# A minibinder for the RNA polymerase II subunit RPB7

Target, RPB7 of DNA-directed RNA polymerase II: MFYHISLEHEILLHPRYFGPMLSDTVRQMLFTEVEGTCTGKYGFVIAVTTIDDIGSGMVQPGRGFVLYPIKYKAIVFRPFKGEVLDAIVSQVNKIGLFCEIGPMQCFISRHVSRATGLGSRLFFLVF

Starting design, an 87-residue minibinder: GRRIPIVFFYDEGDVDAEVMIDVIVDGNTVDAKVYVDDGDDESEFNLHVERNGDSDDYDVTVENLSDVEINPDIVELSVEILKVQLQ

Structure prediction before any mutation:
């Protein structure tokens, strides 16, 4: 299912991006680095919704990179056991079945069938 | 490279795990970070799979990123899922 949660991420900013555009650069880096990633515990990050805090920069040893701790909120997708989701078959393979469930793919081993559905292309998955 | 988020549930014997895979496909290689939640422990490992030539010859590298022993059946299935991305 979809969840709106608070997350943290660290941005390492190269000195060349210091200046009046810093806030825009940090925002764009955050989107690029977290959107579309799978974080295990929180699932698949769909979209950043708010940036709650850009912390104090911490200058790193060496070439003057600055580390910014960012607090943000995002919509994430993570299926849980017992959920019933609409699924569309994307690939049938010798090891099993790949389905689309929202923004993710789900794999179903050919030794275990958990699909129920109508027709050849639409299935209801019970996790 | 192309990023593919994949999930599967592993439910064999006493093991009941949710497995999430963050896959990046690039040419003849696929790199993935695999997250396993079996209710008791959370673990993660990296996989690197490289297809050698046009045959079923693959080089597989596994790196455990956690202090928890990884279920070898989950690793094997994850590797097979990654090989599909190279076909």
């Amino acid at each position: 299912m979809f969840y709106h949660i608070s997350l943290e991420h660290e941005i390492l900013l190269h000195p060349r991006y210091f200046g009046p555009m810093l806030s825009d650069t940090v925002r764009q880096m955050l989107f690029t680095e977290v959107e579309g990633t799978c974080t295990g515990k929180y699932g698949f990050v769909i979209a950043v919704t708010t940036i709650d805090d850009i912390g104090s920069g911490m200058v790193q040893p060496g070439r003057g990179f600055v580390l910014y701790p960012i607090k943000y909120k995002a919509i994430v997708f993570r299926p849980f056991k017992g959920e019933v989701l609409d699924a569309i078959v994307s690939q049938v393979n010798k090891i099993g079945l790949f389905c689309e469930i929202g923004p993710m793919q789900c794999f179903i081993s050919r030794h275990v069938s958990r699909a129920t559905g109508l027709g050849s292309r639409l299935f209801f998955l019970v996790f | 490279g192309r990023r593919i988020p994949i999930v599967f549930f592993y439910d064999e014997g006493d093991v009941d795990a949710e497995v999430m895979i963050d896959v990046i496909v690039d040419g003849n290689t696929v790199d993935a970070k695999v997250y396993v939640d079996d209710g008791d422990d959370e673990s993660e490992f990296n996989l690197h799979v490289e297809r050698n030539g046009d045959s079923d010859d693959y080089d597989v590298t596994v790196e455990n990123l956690s202090d928890v022993e990884i279920n070898p059946d989950i690793v094997e299935l994850s590797v097979e899922i990654l090989k599909v991305q190279l076909q």

The binder's first strand pairs with the target's backbone at Gln105 and Phe107, beside a largely hydrophobic surface that includes Phe44, Pro79, Met104 and Cys106. Its second and third strands lie over target Cys38 and Gly40 and offer acidic side chains to Arg78 and Lys81. Its helix covers target Ile95, Phe98 and Phe107.

Each trial mutates the baseline, the best design so far. All structures and binding effects here are computed estimates that only experiments could confirm.

## Trial 1: I4A, D11N

Binder Ile4 packs against target Gln105, and Asp11 forms salt bridges with target Lys81 and Arg114. The model reports essentially unaltered binding for I4A with D11N, so the baseline stays. Ala4 only grazes the target, and neutral Asn11 gives up the salt bridges, suggesting that these contacts contribute little.

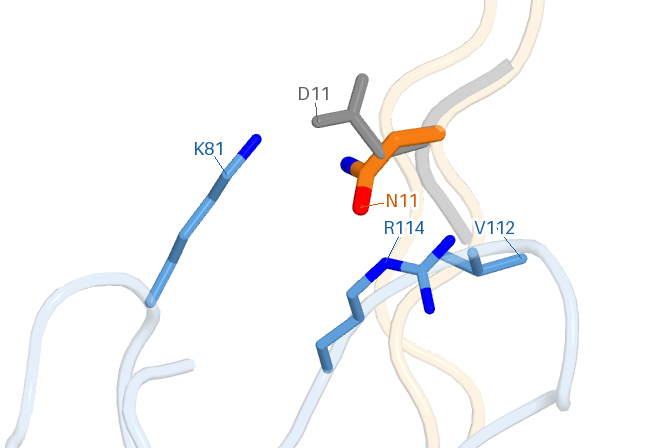
D11N beside Lys81, Val112 and Arg114, with the old side chain gray, the new one orange and target residues blue. Each close-up shows one of several predicted models, with close polar atoms joined by dashes; only those that persist from model to model count as bonds in the text.

## Trial 2: I6M, D22L

Binder Ile6 rests on target Gln105, and Asp22 on target Cys38. Scored against the target, the I6M/D22L variant shows no real change in predicted affinity and is not kept. Met6 reaches target Phe98 as well, while Leu22 loses the Cys38 contact. The gain and loss may cancel, or both may be minor.

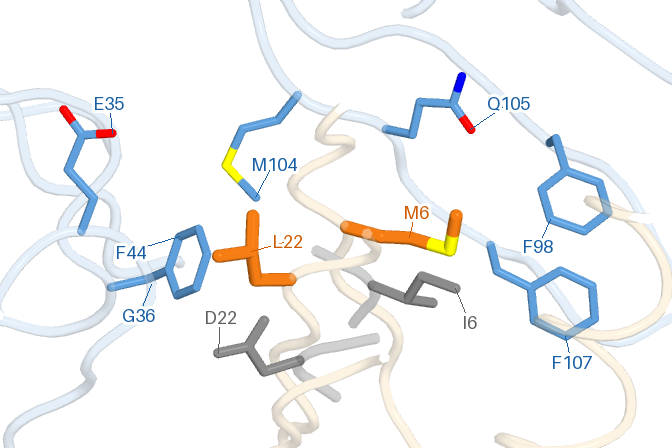
I6M and D22L near target Gly36, Phe44, Phe98, Gln105 and Phe107.

## Trial 3: I4V, V7I, E12V, I81S

In the binder's first strand, Ile4 touches target Gln105, Val7 sits against Pro79, Met104 and Cys106, and Glu12 brushes Val112. In its helix, Ile81 lies on target Phe98 and Phe107. The predicted effect of these mutations is to weaken binding greatly, and they are discarded. The binder can no longer be placed reliably. Polar serine suits the aromatic patch poorly and isoleucine may crowd position 7, but neither effect is isolated.

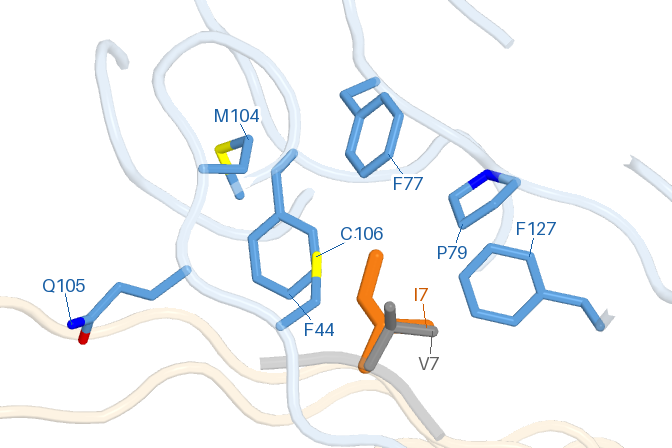
V7I among target Phe44, Pro79, Met104 and Cys106.

## Trial 4: F8L, F9V

Binder Phe8 packs on target Phe107, and Phe9 on Phe80, Lys81 and Phe127. With F8L and F9V, the binder is predicted to hold the target less firmly, so the baseline stands. Leu8 still meets Phe107, but Val9 trades Phe80 and Lys81 for Ile108, Arg114 and Leu125. The smaller side chains probably fill this surface less well than the rings.

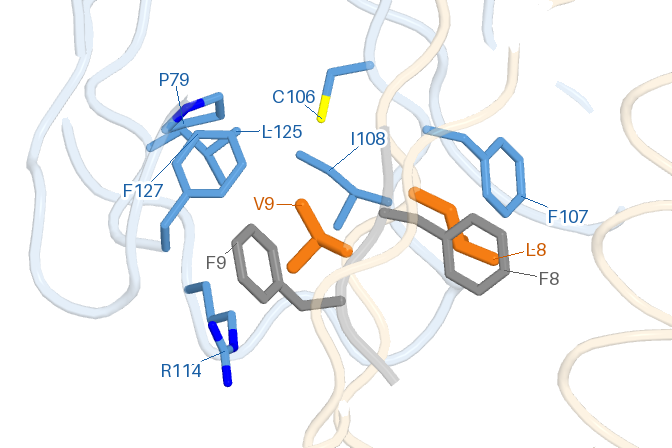
F8L and F9V with target Phe107, Ile108, Arg114, Leu125 and Phe127.

## Trial 5: F8W, D11E, L77V, Q85R

Binder Phe8 and Leu77 both contact target Phe107, Asp11 pairs with Lys81 and Arg114, and Gln85 skims Phe98. Together the mutations lower predicted affinity and are dropped. Trp8 stays on Phe107, Glu11 pairs only with Lys81, and Arg85 gains packing on Phe98 and a hydrogen bond to Gln105. The shorter Val77 hardly reaches Phe107, one possible source of the loss.

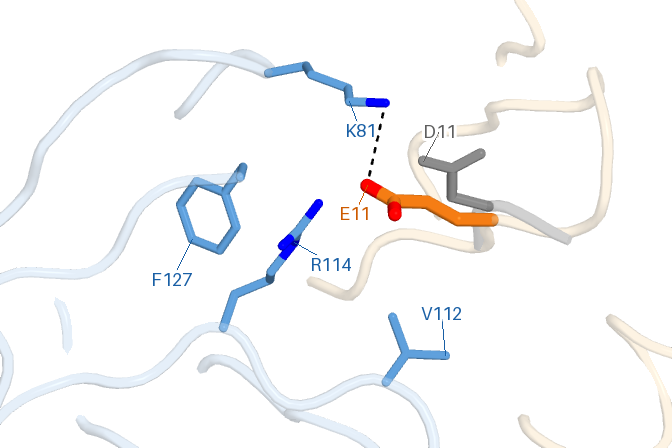
D11E near target Lys81, Val112, Arg114 and Phe127.

## Trial 6: Y35F, E42D, L77V, E80R

Binder Tyr35 lies on target Thr39 and Gly40, and Glu42 grazes Lys41. On the helix, Leu77 meets target Phe107 and Glu80 meets Ile95. This variant is predicted to leave the binder far less able to bind, and it is set aside. The new residues keep the same partners, and although binder Asp11 loses its bridge to Arg114, that was tolerated in trial 1. The contacts do not explain so large a drop.

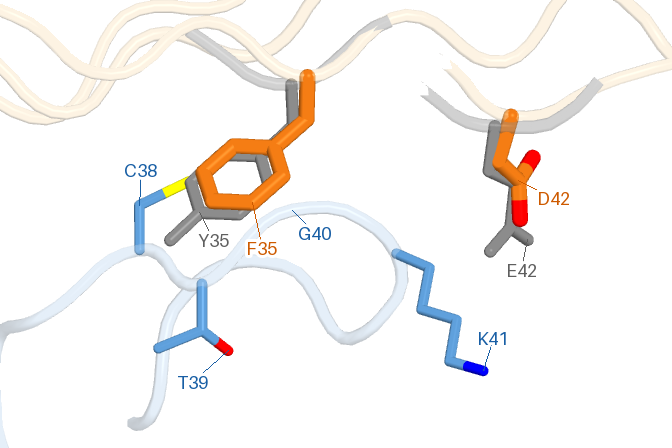
Y35F and E42D beside target Cys38, Thr39, Gly40 and Lys41.

## Trial 7: I4V, F8Y

Binder Ile4 contacts target Gln105, and Phe8 contacts target Phe107. The model reports improved binding for I4V with F8Y, and this becomes the baseline. Val4 makes lighter contact, while Tyr8 keeps a ring on Phe107 and adds a hydroxyl. Elsewhere, binder Glu18 and Glu42 settle against target Arg78 and Lys41 as Met20 loses some packing. A subtle reseating may be responsible, with neither mutation separately credited.

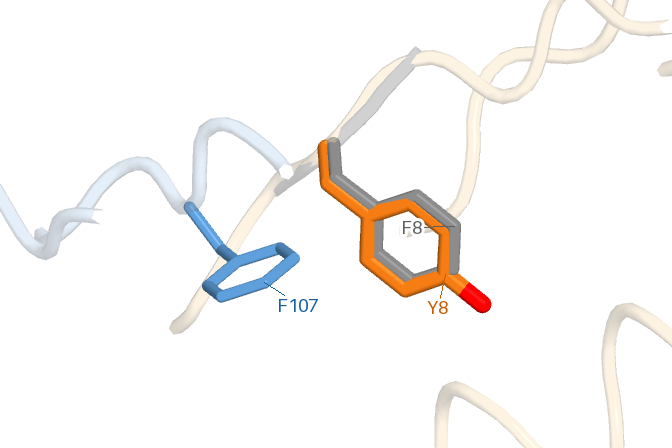
F8Y against target Phe107.

## Trial 8: K33W, D40Y, Q85F

Binder Lys33 and Asp40 have no lasting contact with the target, and Gln85 only brushes target Phe98. The triple variant shows a computed loss in affinity and is not adopted. Trp33 covers target Cys38 and Gly40, Phe85 packs on Phe98, and Tyr40 finds no partner. Binder Asp11, Asp16 and Glu18 meanwhile lose some contact with the target's basic residues, so the added packing may come at a cost elsewhere.

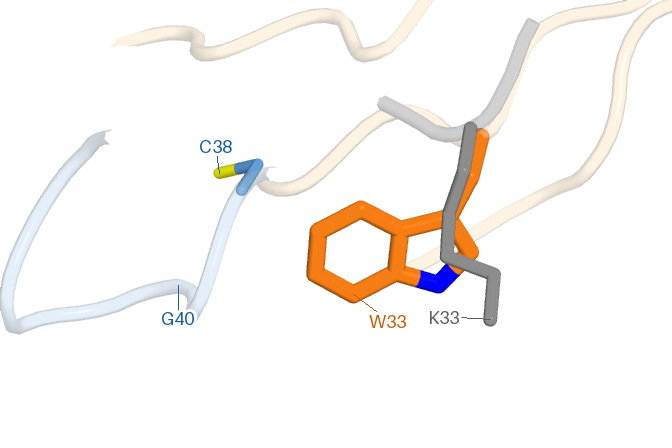
K33W next to target Cys38 and Gly40.

## Trial 9: K33W, D59T, V79A

Binder Lys33, Asp59 and Val79 all lack a steady target partner. What these mutations do to modelled binding is weaken it, leaving the baseline in place. Trp33 again lies on target Cys38 and Gly40, while Thr59 and Ala79 stay off the interface. The contacts offer little explanation; the cost could lie within the binder's own fold.

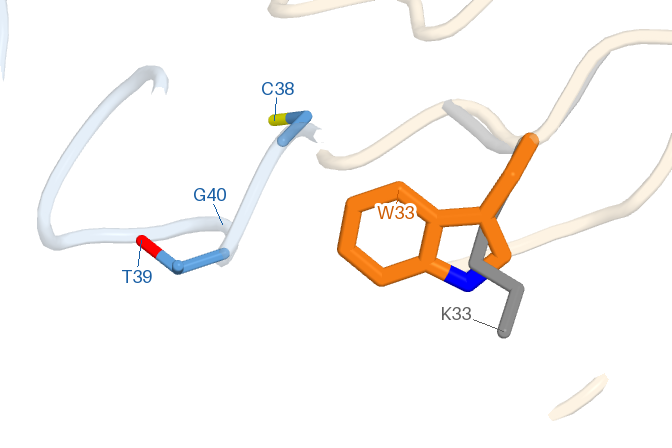
K33W with target Cys38, Thr39 and Gly40.

## Trial 10: V7F, Y35H, V84L

Binder Val7 sits against target Pro79, Met104 and Cys106, Tyr35 against Cys38 and Gly40, and Val84 against Asn93, Ile95 and Phe98. With these mutations, the binder is expected to hold the target less firmly, and they are not retained. His35 and Leu84 keep the same partners, while Phe7 extends to target Phe77 and Ile101. Binder Asp22 loses its hydrogen bond to the Cys38 backbone. The bulky ring may be displacing the sheet despite its extra contacts.

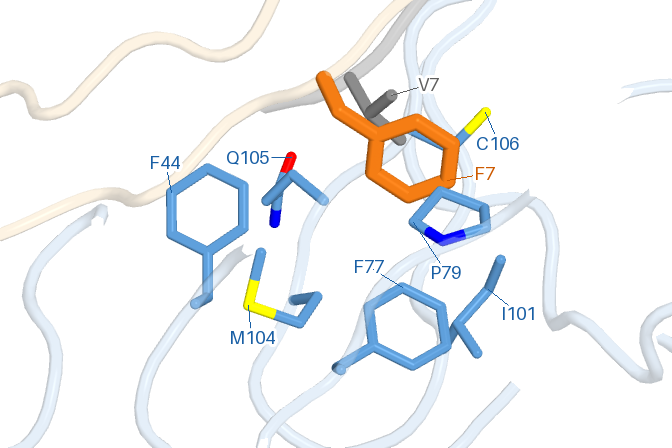
V7F among target Phe77, Pro79, Ile101, Met104 and Cys106.

## Trial 11: R3Y, E18V, D37Y, V84Q

Binder Arg3 hydrogen-bonds to the backbone of target Gly36, Glu18 and Asp37 both pair with Arg78, and Val84 packs on Asn93, Ile95 and Phe98. The combination sharply lowers predicted affinity and is abandoned. No convincing bound arrangement emerges. Removing both acidic partners of Arg78 while putting a polar amide on a mostly hydrophobic patch plausibly costs too much at once.

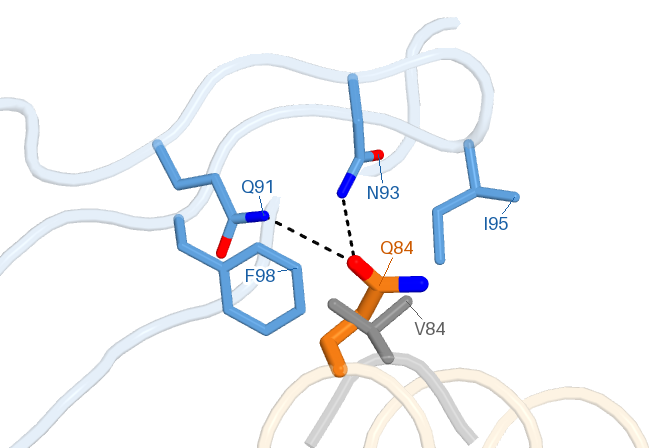
V84Q near target Gln91, Asn93, Ile95 and Phe98.

## Trial 12: R3F, D11N, D16E

Binder Arg3 bonds to the target's Gly36 backbone, Asp11 pairs with Lys81 and Arg114, and Asp16 also pairs with Lys81. The variant is predicted to be about as able to bind as the baseline, which stays. Phe3 rests on target Thr37, Asn11 loses its salt bridges, and Glu16 preserves the link to Lys81. Again the charge at position 11 appears dispensable.

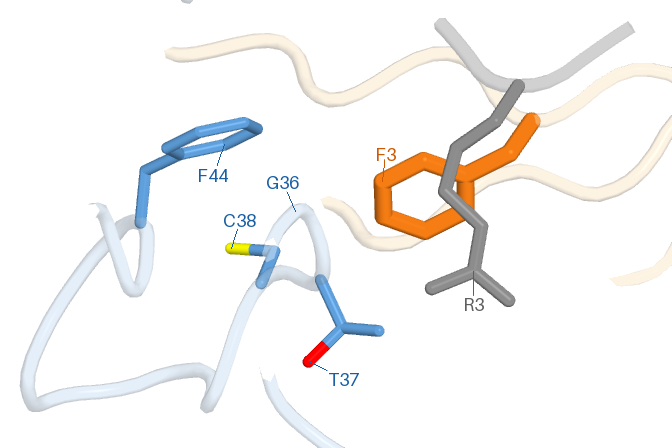
R3F beside target Gly36, Thr37, Cys38 and Phe44.

## Trial 13: E18D, Q87F

Binder Glu18 packs against target Arg78 and forms a salt bridge with it, while the terminal Gln87 grazes Asn93. The model reports impaired binding for E18D with Q87F, so neither is kept. Asp18 retains both interactions, Phe87 has no stable partner, and binder Asp11 and Asp16 lose some contact. A shorter reach at position 18 may strain the fit, though Phe87 could also be responsible.

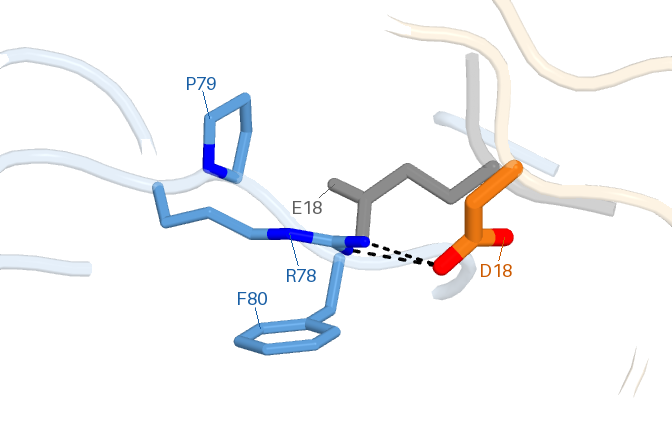
E18D with target Arg78, Pro79 and Phe80.

## Trial 14: P5S, I6G, V7Y, E42Y

Binder Pro5 packs on target Phe44 and Met104, Ile6 lightly touches the strand around Gln105, Val7 fits against Pro79, Met104 and Cys106, and Glu42 rests on Lys41. This variant shows a large computed loss in affinity and is discarded. The model finds no dependable docking. Pro5 and Val7 supply the backbone pairing, which flexible glycine between them and bulky tyrosine at position 7 could well disrupt.

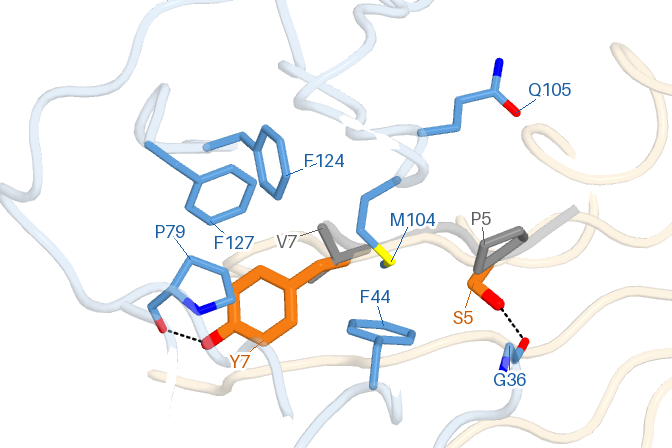
P5S and V7Y near target Phe44, Pro79, Met104 and Gln105.

## Trial 15: V23A, K33W, I70L

None of binder Val23, Lys33 and Ile70 touches the target consistently. The predicted effect of these mutations is to strengthen binding, and all enter the baseline. Trp33 covers target Cys38 and Gly40, where glycine's lack of a side chain leaves room for a flat ring, and binder Phe9 gains Pro79. Since Trp33 made the same contacts in trials 8 and 9, the difference probably involves its companions, although Ala23 and Leu70 stay off the interface.

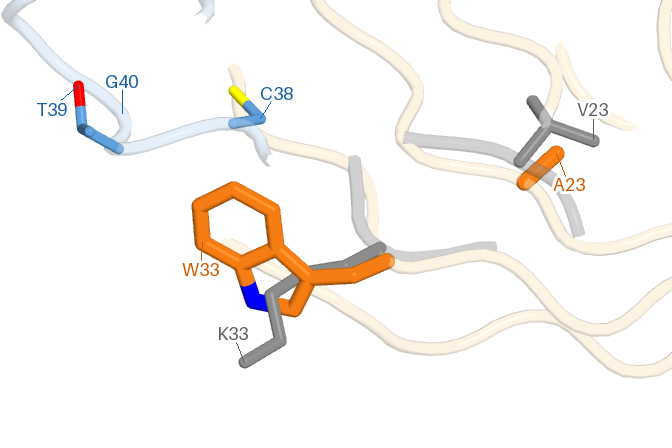
K33W and V23A, shown with target Cys38, Thr39 and Gly40.

## Trial 16: E18L, V30A, E80D, Q85F

Binder Glu18 pairs with target Arg78, Val30 has no steady partner, Glu80 skims Ile95, and Gln85 skims Phe98 and Gln105. With these mutations, the binder is predicted to hold the target more firmly, giving a new baseline. Leu18 packs on Arg78 and Pro79, Phe85 packs on Phe98 and Gln105, and Ala30 and Asp80 add no contact. Hydrophobic packing may outweigh the lost salt bridge, especially as binder Asp37 still pairs with Arg78. Phe85 also appeared in the weaker prediction of trial 8, so the credit belongs to the set.

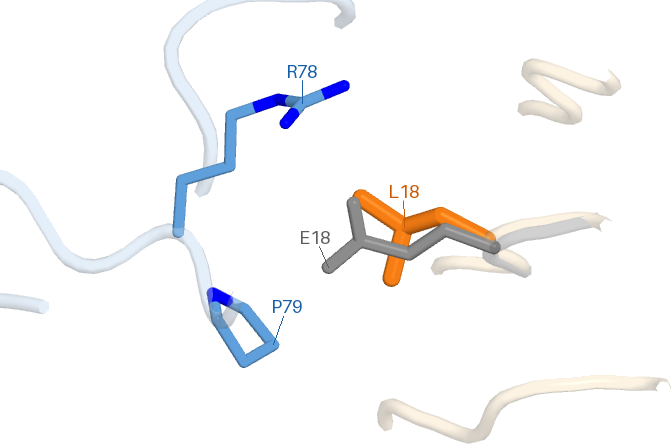
E18L against target Arg78 and Pro79.

## Trial 17: V4T, Y35F, D37F

Binder Val4 brushes target Gln105, Tyr35 lies on Gly40 and Lys41, and Asp37 pairs with Arg78. These mutations lower predicted affinity steeply and are not carried forward. Thr4 changes little, Phe35 shifts toward Cys38, and Phe37 lies on Gly40 and Lys41. Arg78 has lost its remaining salt bridge, a likely cost, but Y35F also featured in the large drop of trial 6.

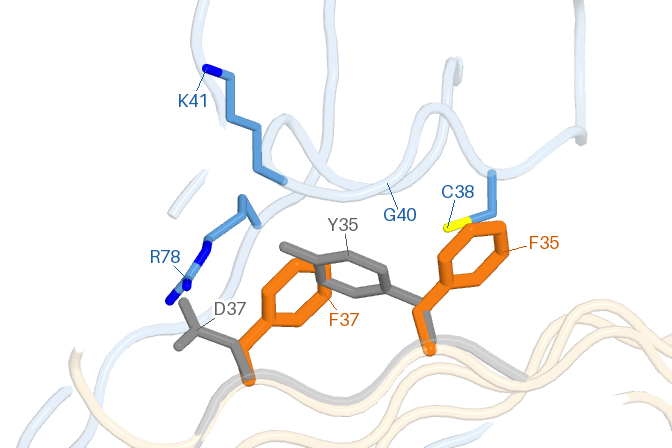
Y35F and D37F with target Cys38, Gly40, Lys41 and Arg78.

## Trial 18: P5S, E12L, F85L

Binder Pro5 packs on target Phe44 and Met104, Glu12 on His111, and Phe85 on Phe98 and Gln105. The variant is expected to be much less able to bind, and the baseline holds. Ser5 keeps the strand pairing and bonds to the Gly36 backbone but loses Met104. Leu12 leaves His111, and Leu85 leaves Phe98. Thinner packing on both strand and helix probably accounts for the drop.

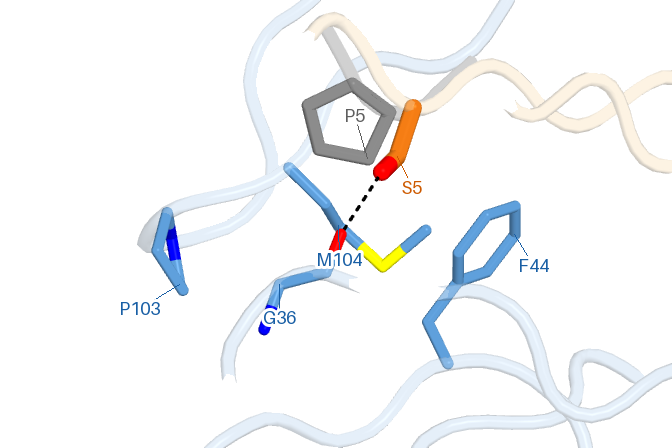
P5S near target Gly36, Phe44, Pro103 and Met104.

## Trial 19: V7S, Y8A, M20I

Binder Val7 contacts target Pro79, Met104 and Cys106, Tyr8 contacts Phe107, and Met20 spans Cys38, Gly40, Gly43 and Phe44. The model reports severely impaired binding, and the baseline is retained. The binder's position on the target becomes uncertain. Serine and alanine remove hydrophobic surface from the pairing strand, and branched isoleucine may lack methionine's reach.

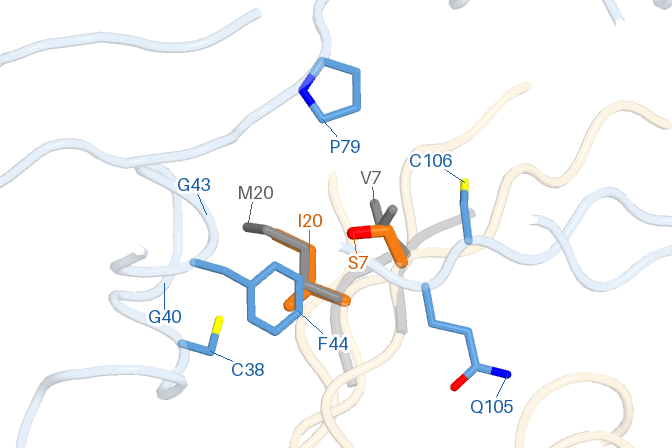
V7S and M20I among target Cys38, Gly40, Phe44, Pro79 and Cys106.

## The final design

The best design comes from trial 16 and carries I4V, F8Y, E18L, V23A, V30A, K33W, I70L, E80D and Q85F. Its predicted binding is far better than that of the starting design, and its interface is modelled with confidence.

Final sequence: GRRVPIVYFYDEGDVDALVMIDAIVDGNTADAWVYVDDGDDESEFNLHVERNGDSDDYDVTVENLSDVELNPDIVELSVDILKVFLQ

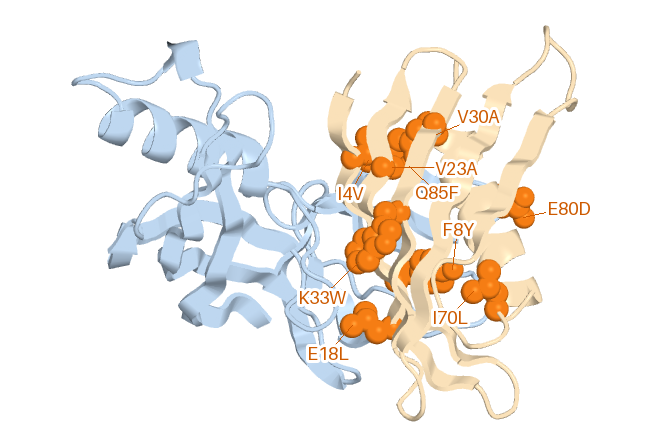
The final complex, with the target pale blue, the binder pale orange and side chains that differ from the start as orange spheres.

## What this target wants from a binder

The predictions favor a strand that pairs with target Gln105 and Phe107, with proline at binder position 5, compact valine at 7, and phenylalanine or tyrosine rings at 8 and 9. They favor a hydrophobic helix face, binder Leu77, Ile81, Val84 and Phe85, over target Phe98 and Phe107. Binder Met20, Trp33 and Tyr35 cover the target's Cys38 and Gly40 loop, though tryptophan appears in a gain only with certain companions. Target Arg78 appears best served by an acid at binder position 37 and leucine packing at 18. Binder positions 4 and 11 look more tolerant.

The predictions disfavor resizing Val7, replacing Pro5 or Tyr35, putting small or polar residues on the hydrophobic patches, and leaving target Arg78 without an acidic partner. Every mutation was tried in combination, so these preferences are inferences, and added contacts alone do not ensure better predicted binding.